Antibody Fv variants against a Paenibacillaceae (2Fe-2S)-binding protein

The target is a (2Fe-2S)-binding protein from Paenibacillaceae: MLDLKGRKMHKQVESIIGQSILDIALKNDLDWGFSCTRGTCARCRCIVETGREFLAEPSDEEWDRLEEEELEQGYRLACQAIVRTDGTIVAINKPYF

The starting Fv, numbered sequentially along each chain, is: VH: QVQLVQSGAEVKKPGASVKVSCKASGYNIGDSKIHWVRQAPGQGLEWMGRINVGRDIIKYAPRLQDRVTMTRDTSTSTVYMELSSLRSEDTAVYYCARADLDGDESIDVWGQGTTVTVSS VL: DVVMTQSPLSLPVTLGQPASISCKSSQSLSGSRSTIHLNWFQQRPGQSPRRLIYKVSNRASGVPDRFSGSGSGTDFTLKISRVEAEDVGVYYCMQSSRLPDTFGQGTRLEIK

Predicted starting complex, target first:
Amino acid sequence: MLDLKGRKMHKQVESIIGQSILDIALKNDLDWGFSCTRGTCARCRCIVETGREFLAEPSDEEWDRLEEEELEQGYRLACQAIVRTDGTIVAINKPYF
Amino acid sequence: QVQLVQSGAEVKKPGASVKVSCKASGYNIGDSKIHWVRQAPGQGLEWMGRINVGRDIIKYAPRLQDRVTMTRDTSTSTVYMELSSLRSEDTAVYYCARADLDGDESIDVWGQGTTVTVSS
Amino acid sequence: DVVMTQSPLSLPVTLGQPASISCKSSQSLSGSRSTIHLNWFQQRPGQSPRRLIYKVSNRASGVPDRFSGSGSGTDFTLKISRVEAEDVGVYYCMQSSRLPDTFGQGTRLEIK
Repeated sequence: MLDLKGRKMHKQVESIIGQSILDIALKNDLDWGFSCTRGTCARCRCIVETGREFLAEPSDEEWDRLEEEELEQGYRLACQAIVRTDGTIVAINKPYF
Repeated sequence: QVQLVQSGAEVKKPGASVKVSCKASGYNIGDSKIHWVRQAPGQGLEWMGRINVGRDIIKYAPRLQDRVTMTRDTSTSTVYMELSSLRSEDTAVYYCARADLDGDESIDVWGQGTTVTVSS
Repeated sequence: DVVMTQSPLSLPVTLGQPASISCKSSQSLSGSRSTIHLNWFQQRPGQSPRRLIYKVSNRASGVPDRFSGSGSGTDFTLKISRVEAEDVGVYYCMQSSRLPDTFGQGTRLEIK
């Protein structure tokens, strides 16, 4: 179960192992911000409030785009945050702008 | 178009401080890191540090960290670099440079430079 | 600190001939991450630096296709296929893969 909050929309949706939070958000018609396909921007940035352990480790692109301090606080790039195992994940789209 | 415009030339005595401003236009400065790079006369480029403007997260070059302070004023789209306890070897052109976080994250735009002269 | 070493430091070139500038890092920039933040800048006389190449091999917008970058690990190269008069200046490599960011010493390109 994913609890996803886009810019104005909030939905609880089915978890899909192997897909990114962004893929799942877009598949469910959430108003999640994004502008790139490879983690080369920060518009898909999100805060994972619950369930970080069910996501794959931060990608190289996430380490390049986010400060270490941000990753430690639970920020991720939704296009890079792949669901690894079943579990409740709560994520909120938090672009810088 | 994206521009970085820096404050004017400064002449300082040893032991003083200098504060150089860098004003961004043509984009939201909070979407970028601003690097500070200096170049002594006839010398190469030296990285001084950078500020992630949107997050106010700063990384300083270790050699300068005791003397350099970087700050921001997002309401005026301006960042500042202050270097204290000036020495003659701090005589240089000081550049600010943008790395766009909503792009490739490499430095892509440079300011015009600010000449700081430290002399007795 | 990662030391970036450029060679040659002075590069006289005949117009229309190729030029090649080496940049070597004291530590591999290909460590645990796939993206290498190795950039090339050009500084024409009396001007601010300008970006030529980012992330090893990507040409910046407005940069002529006679400029190319390559490399991996510790060894990186900037090539100019046919040098033109406007190419006079100093060329710097920069790494931003490991803090602190560091520049090479610069390579002064001159027309002989």

Every structure and every effect on binding here comes from computation, not from an experiment.

1. With heavy-chain I to H at position 57, predicted affinity falls relative to the start. Neither Fv can be placed reliably on the target, so contacts offer no explanation.

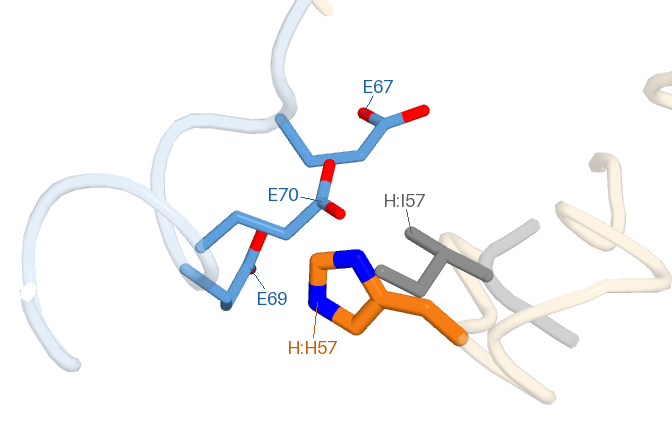
Heavy-chain I (gray) to H (orange) at position 57, with target E67, E69 and E70 in blue. Here and below, any dashes link polar atoms that lie close in one sampled model; a bond that most other predictions lack is treated as absent in the text.

2. Heavy-chain N to R at position 52 is predicted to destabilize the complex. A small amide gives way to a long cation, but the binding geometry is too uncertain to show why that matters.

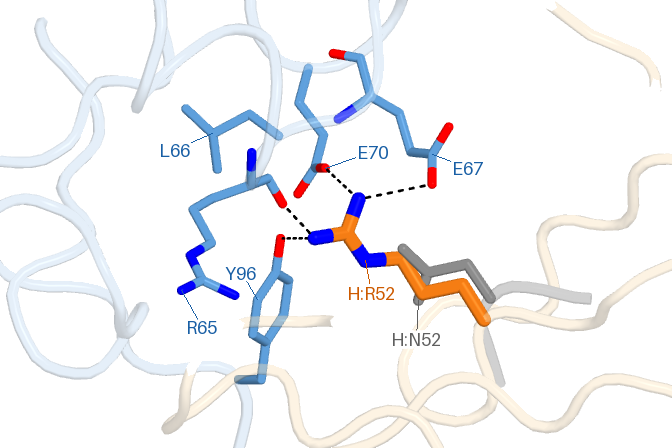
Heavy-chain N to R at position 52, with target R65, E67, E70 and Y96.

3. Light-chain S to G at position 32 leaves predicted affinity about the same. Removing this CDR-L1 side chain does not settle the binding mode, and the serine stays.

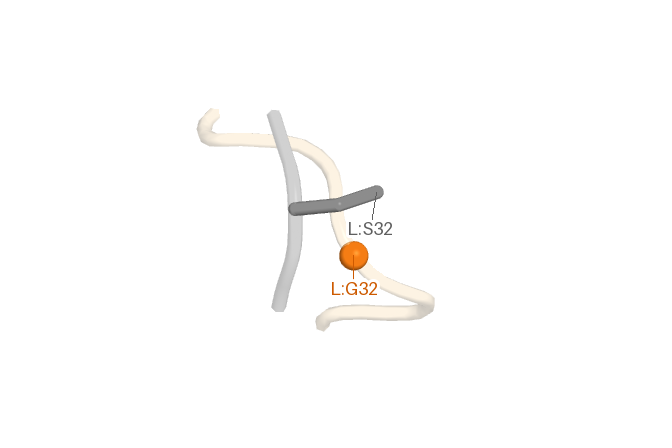
Light-chain S to G at position 32, with no target residue near enough to draw.

4. For heavy-chain R to K at position 55, predicted affinity falls. Both residues are positive, so charge alone probably does not account for the difference, though there is no dependable structure to check.

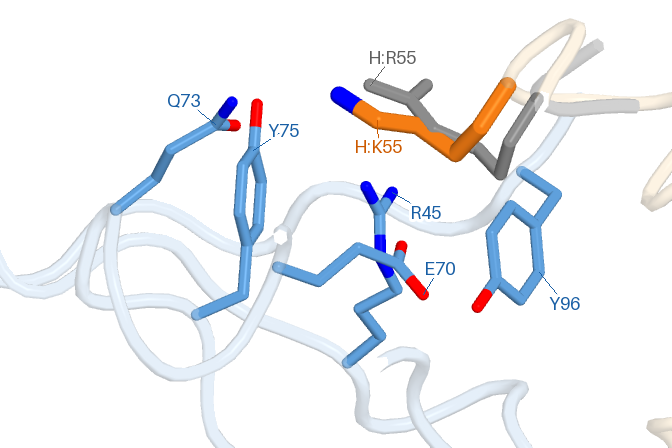
Heavy-chain R to K at position 55, with target R45, E70, Y75 and Y96.

5. Light-chain R to N at position 33 is predicted to destabilize the complex. The arginine's length or charge may be useful, but this mutant's placement is also unresolved.

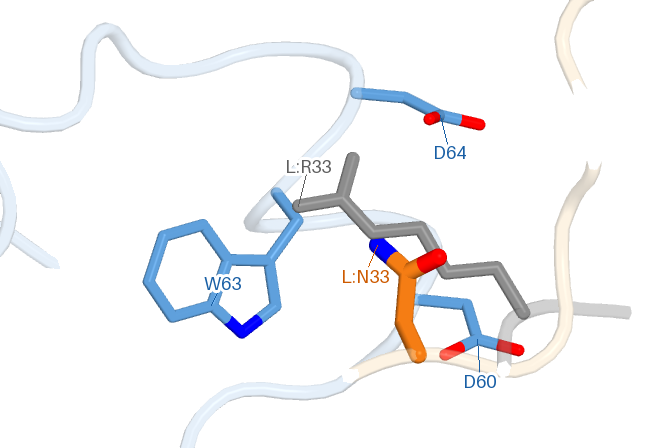
Light-chain R to N at position 33, with target D60, W63 and D64.

6. The mutant carries heavy-chain I to R at position 57, and predicted affinity falls. No contacts can be trusted here, though two polar replacements now hint that this position prefers a hydrophobic residue. The start remains the best design so far.

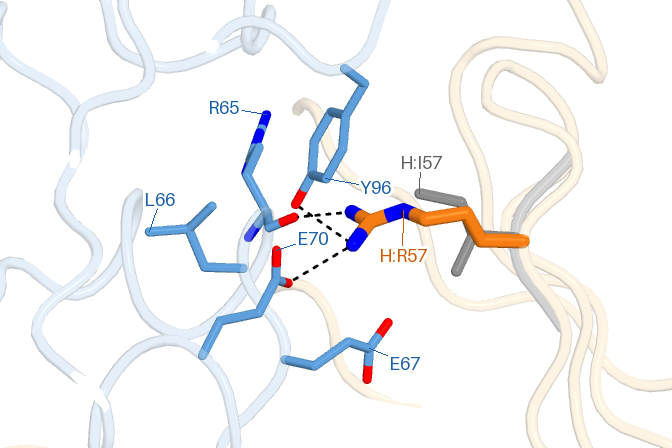
Heavy-chain I to R at position 57, the old binder overlaid on the new pose, with target R65, E67, E70 and Y96.

7. With heavy-chain D to M at position 31, predicted affinity rises. The Fv now takes a well-defined position, with this CDR-H1 methionine against target Y96. A flexible nonpolar side chain plausibly suits that aromatic ring better than a carboxylate, which is costly to strip of water. This becomes the best design so far.

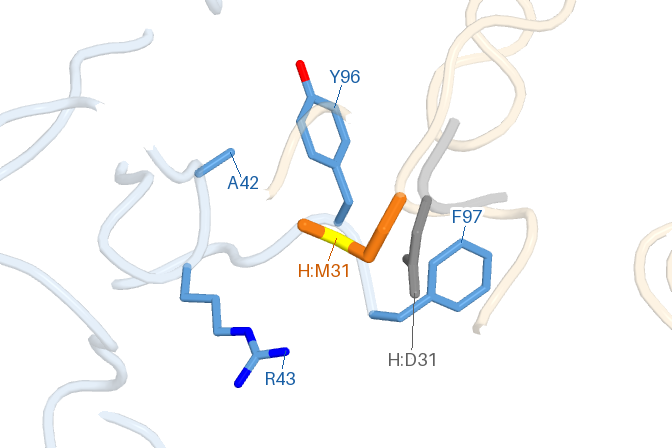
Heavy-chain D to M at position 31, with target A42, R43, Y96 and F97.

8. Two heavy-chain replacements, N to S at position 28 and R to Q at position 55, are together predicted to destabilize the complex. Beforehand, heavy-chain N28 rests on target F97. Heavy-chain R55 lies against target E70, Y75 and Y96 and forms a salt bridge with E70, despite the positive target R45 nearby. The mutant loses its defined placement, and either replacement could be responsible.

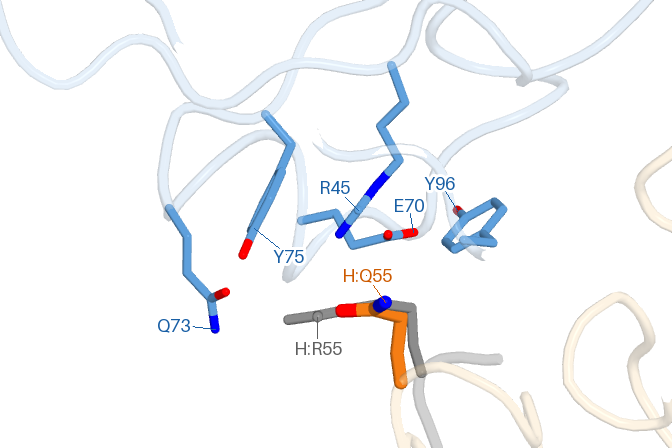
Heavy-chain R to Q at position 55, with target R45, E70, Y75 and Y96.

9. When heavy-chain K to R at position 33 is paired with R to V at position 55, predicted affinity rises. Heavy-chain R33 keeps the lysine's salt bridge to target E67 and adds a hydrogen bond to the backbone of target D64. Heavy-chain V55 still touches target E70 and Y96, giving up the salt bridge and the Y75 contact but removing a positive charge from beside target R45.

Elsewhere, heavy-chain L101 loses its packing with target Y96, while heavy-chain E105 loses its packing with target R65 and sits near the like-charged target D64. The extra hydrogen bond, the relief near R45 or both may outweigh these costs. Both replacements are carried forward.

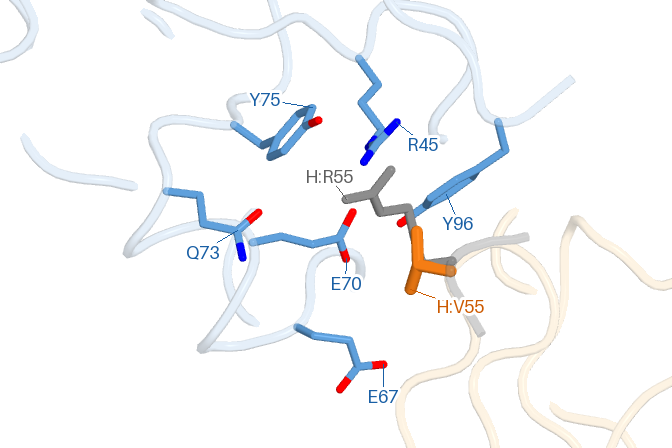
Heavy-chain R to V at position 55, with target R45, E70, Y75 and Y96.

10. Heavy-chain D to E at position 102 makes little difference to predicted affinity. Either acid pairs with target R43, and the longer glutamate also reaches target C41 to no evident benefit. The aspartate is retained.

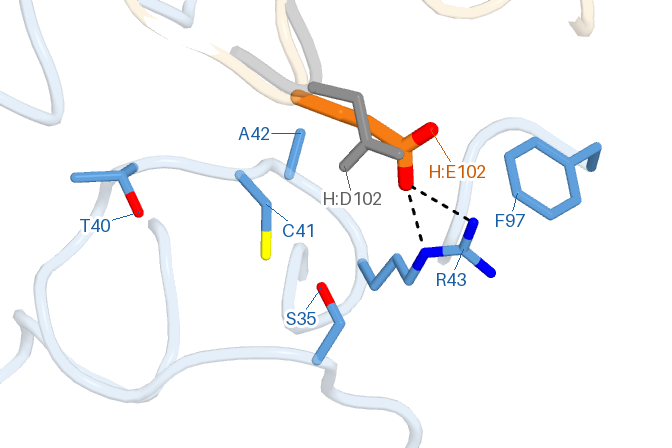
Heavy-chain D to E at position 102, with target C41, A42 and R43.

11. After light-chain T to K at position 35, predicted affinity is essentially unchanged. The threonine only grazes target D60 and D64, and the lysine grazes D64 without forming a salt bridge. Light-chain R33 also loses its packing against target D60. Position 35 seems peripheral, and the threonine stays.

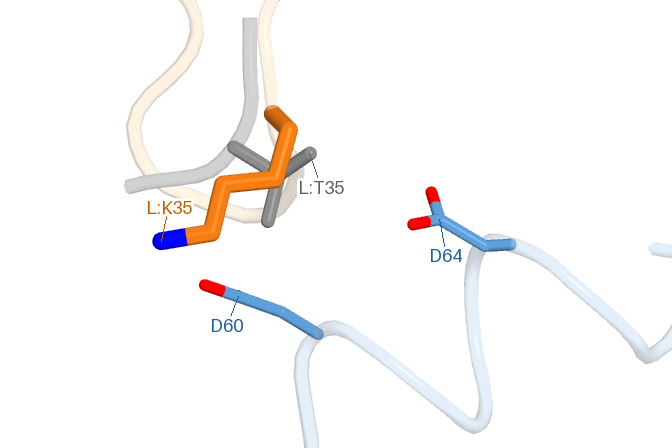
Light-chain T to K at position 35, with target D60 and D64.

12. Heavy-chain R to Y at position 33, together with K to Y at position 59, is predicted to destabilize the complex severely. Heavy-chain R33 and K59 form salt bridges to target E67 and E69 respectively, and R33 also bonds to the target D64 backbone. The mutant has no reliable docking arrangement. Losing two cations that face an acidic patch is a likely cause, though their shares cannot be separated.

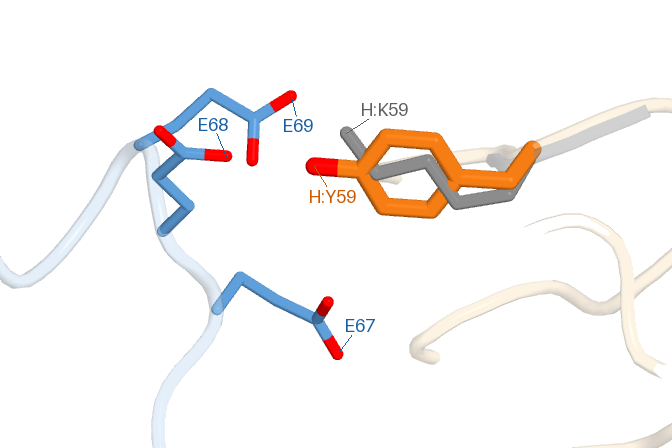
Heavy-chain K to Y at position 59, the mutant overlaid on the earlier design's pose, with target E67, E68 and E69.

13. For heavy-chain G to L at position 30, predicted affinity rises. The glycine only brushes target Y96, the leucine brushes both Y96 and F97, and a backbone hydrogen bond between heavy-chain L101 and target R65 disappears. These contacts do not readily explain the gain. The mutant is now the best design so far.

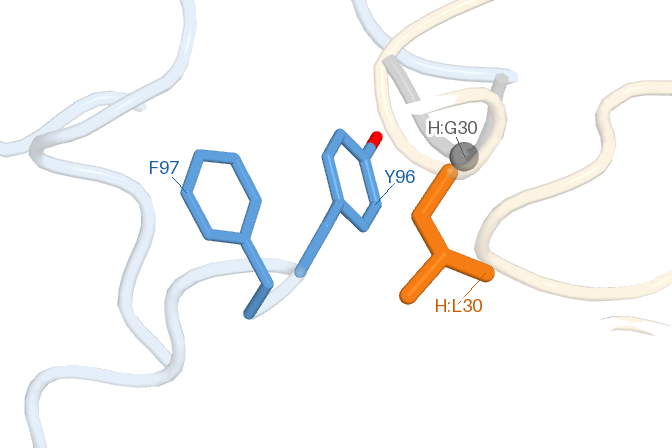
Heavy-chain G to L at position 30, with target Y96 and F97.

14. Combining heavy-chain G to A at position 54 with E to V at position 105 is predicted to stabilize the complex. The alanine sits against target Y96, which the glycine hardly reaches, and heavy-chain L101 regains its contact with that ring. Heavy-chain E105 has a salt bridge to target R65 but also presses against the negative target D64, whereas the valine simply lies along R65. Better cover of the tyrosine and less repulsion could each contribute, and both replacements are kept.

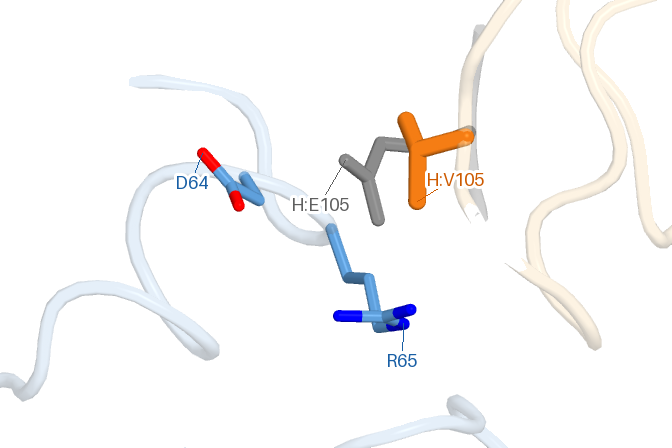
Heavy-chain E to V at position 105, with target D64 and R65.

15. With heavy-chain N to F at position 28 and R to A at position 33, predicted affinity falls sharply. The phenylalanine contacts target F97 as the asparagine does, but the alanine makes no lasting contact, forfeiting the bonds to target E67 and D64. Heavy-chain M31, heavy-chain L101 and light-chain H37 lose their packing with target A42, Y96 and D64 respectively, although heavy-chain V105 now touches D64. The missing arginine is the likelier cause, but this pair does not isolate it.

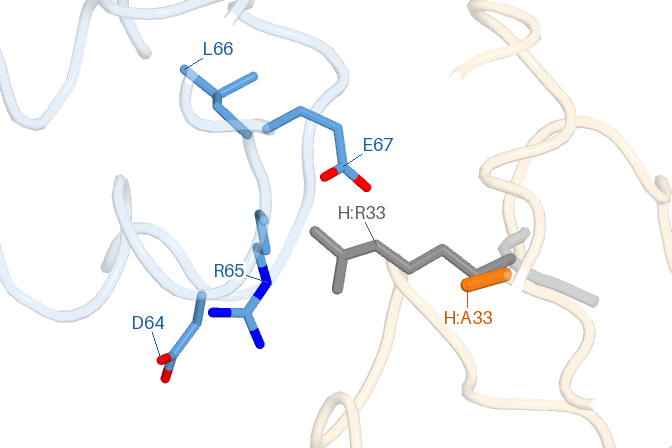
Heavy-chain R to A at position 33, with target D64, R65, L66 and E67.

16. The mutant has heavy-chain R to K at position 33 and I to N at position 57, and predicted affinity falls. The lysine keeps the salt bridge to target E67 but not the bond to the D64 backbone. The isoleucine lies across target E67 and E69, while the asparagine touches E67 and hydrogen-bonds to E69. Packing is again lost between heavy-chain L101 and target Y96, and between light-chain H37 and target D64. The new hydrogen bond apparently does not cover these losses.

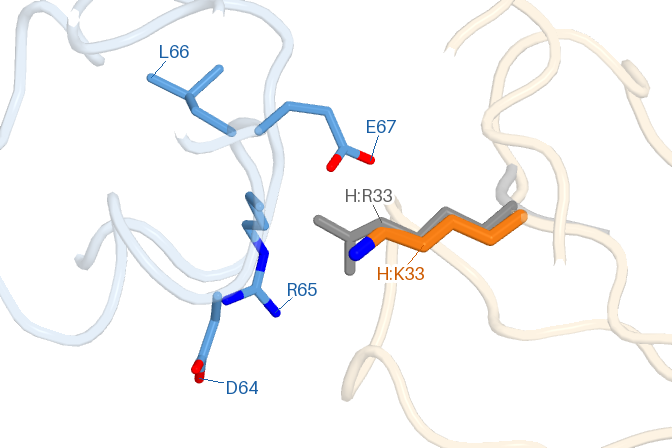
Heavy-chain R to K at position 33, with target D64, R65, L66 and E67.

17. Heavy-chain L to I at position 30, made with L to E at position 101, is predicted to destabilize the complex greatly. Either residue at position 30 only skims target Y96 and F97. Heavy-chain L101, however, nestles against target R65 and Y96, which the glutamate scarcely touches. Heavy-chain M31 also loses its packing with target A42 and Y96, as does light-chain H37 with target D64. An unpaired charge in a nonpolar cluster is the more plausible cause, though the isoleucine may contribute.

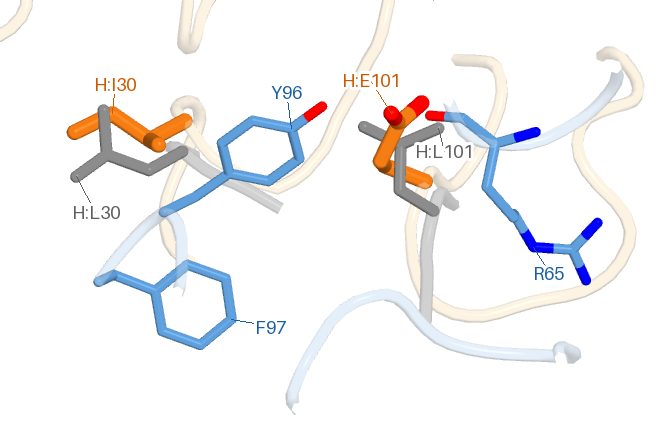
Heavy-chain L to E at position 101 and L to I at position 30, with target R65, Y96 and F97.

The best design overall is mutant 14, with a confidently modelled interface and predicted affinity far above the start. It carries heavy-chain L30, M31, R33, A54, V55 and V105, with the light chain unchanged: VH: QVQLVQSGAEVKKPGASVKVSCKASGYNILMSRIHWVRQAPGQGLEWMGRINVAVDIIKYAPRLQDRVTMTRDTSTSTVYMELSSLRSEDTAVYYCARADLDGDVSIDVWGQGTTVTVSS VL: DVVMTQSPLSLPVTLGQPASISCKSSQSLSGSRSTIHLNWFQQRPGQSPRRLIYKVSNRASGVPDRFSGSGSGTDFTLKISRVEAEDVGVYYCMQSSRLPDTFGQGTRLEIK

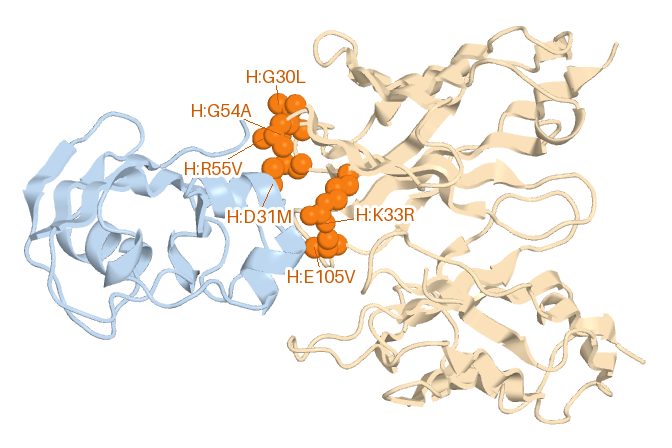
The whole final complex, with the target pale blue, the binder pale orange and side chains that differ from the start as orange spheres.

The predictions favor nonpolar side chains around target Y96 and F97. Heavy-chain M31 touches both rings and target A42, while heavy-chain A54, V55 and L101 gather around Y96, with L30 at the edge. Of these replacements, only M31 and L30 are shown to help individually.

At target E67 and E69, they favor cations. Heavy-chain R33 and R50 pair with E67 and K59 pairs with E69, supported by a hydrogen bond from heavy-chain N52 and packing from I57. Arginine at heavy-chain position 33 also reaches the target D64 backbone. Elsewhere, either acid at heavy-chain position 102 serves target R43, neutral heavy-chain V105 fits against target R65, and light-chain R33, S34 and H37 cover target D60, W63 and D64.

The predictions argue against aspartate at heavy-chain position 31, arginine at 52, lysine at 55 and polar residues at 57, and against asparagine at light-chain position 33. The largest predicted losses come from paired replacements that remove the positive charge at heavy-chain position 33 or put an acid at heavy-chain position 101.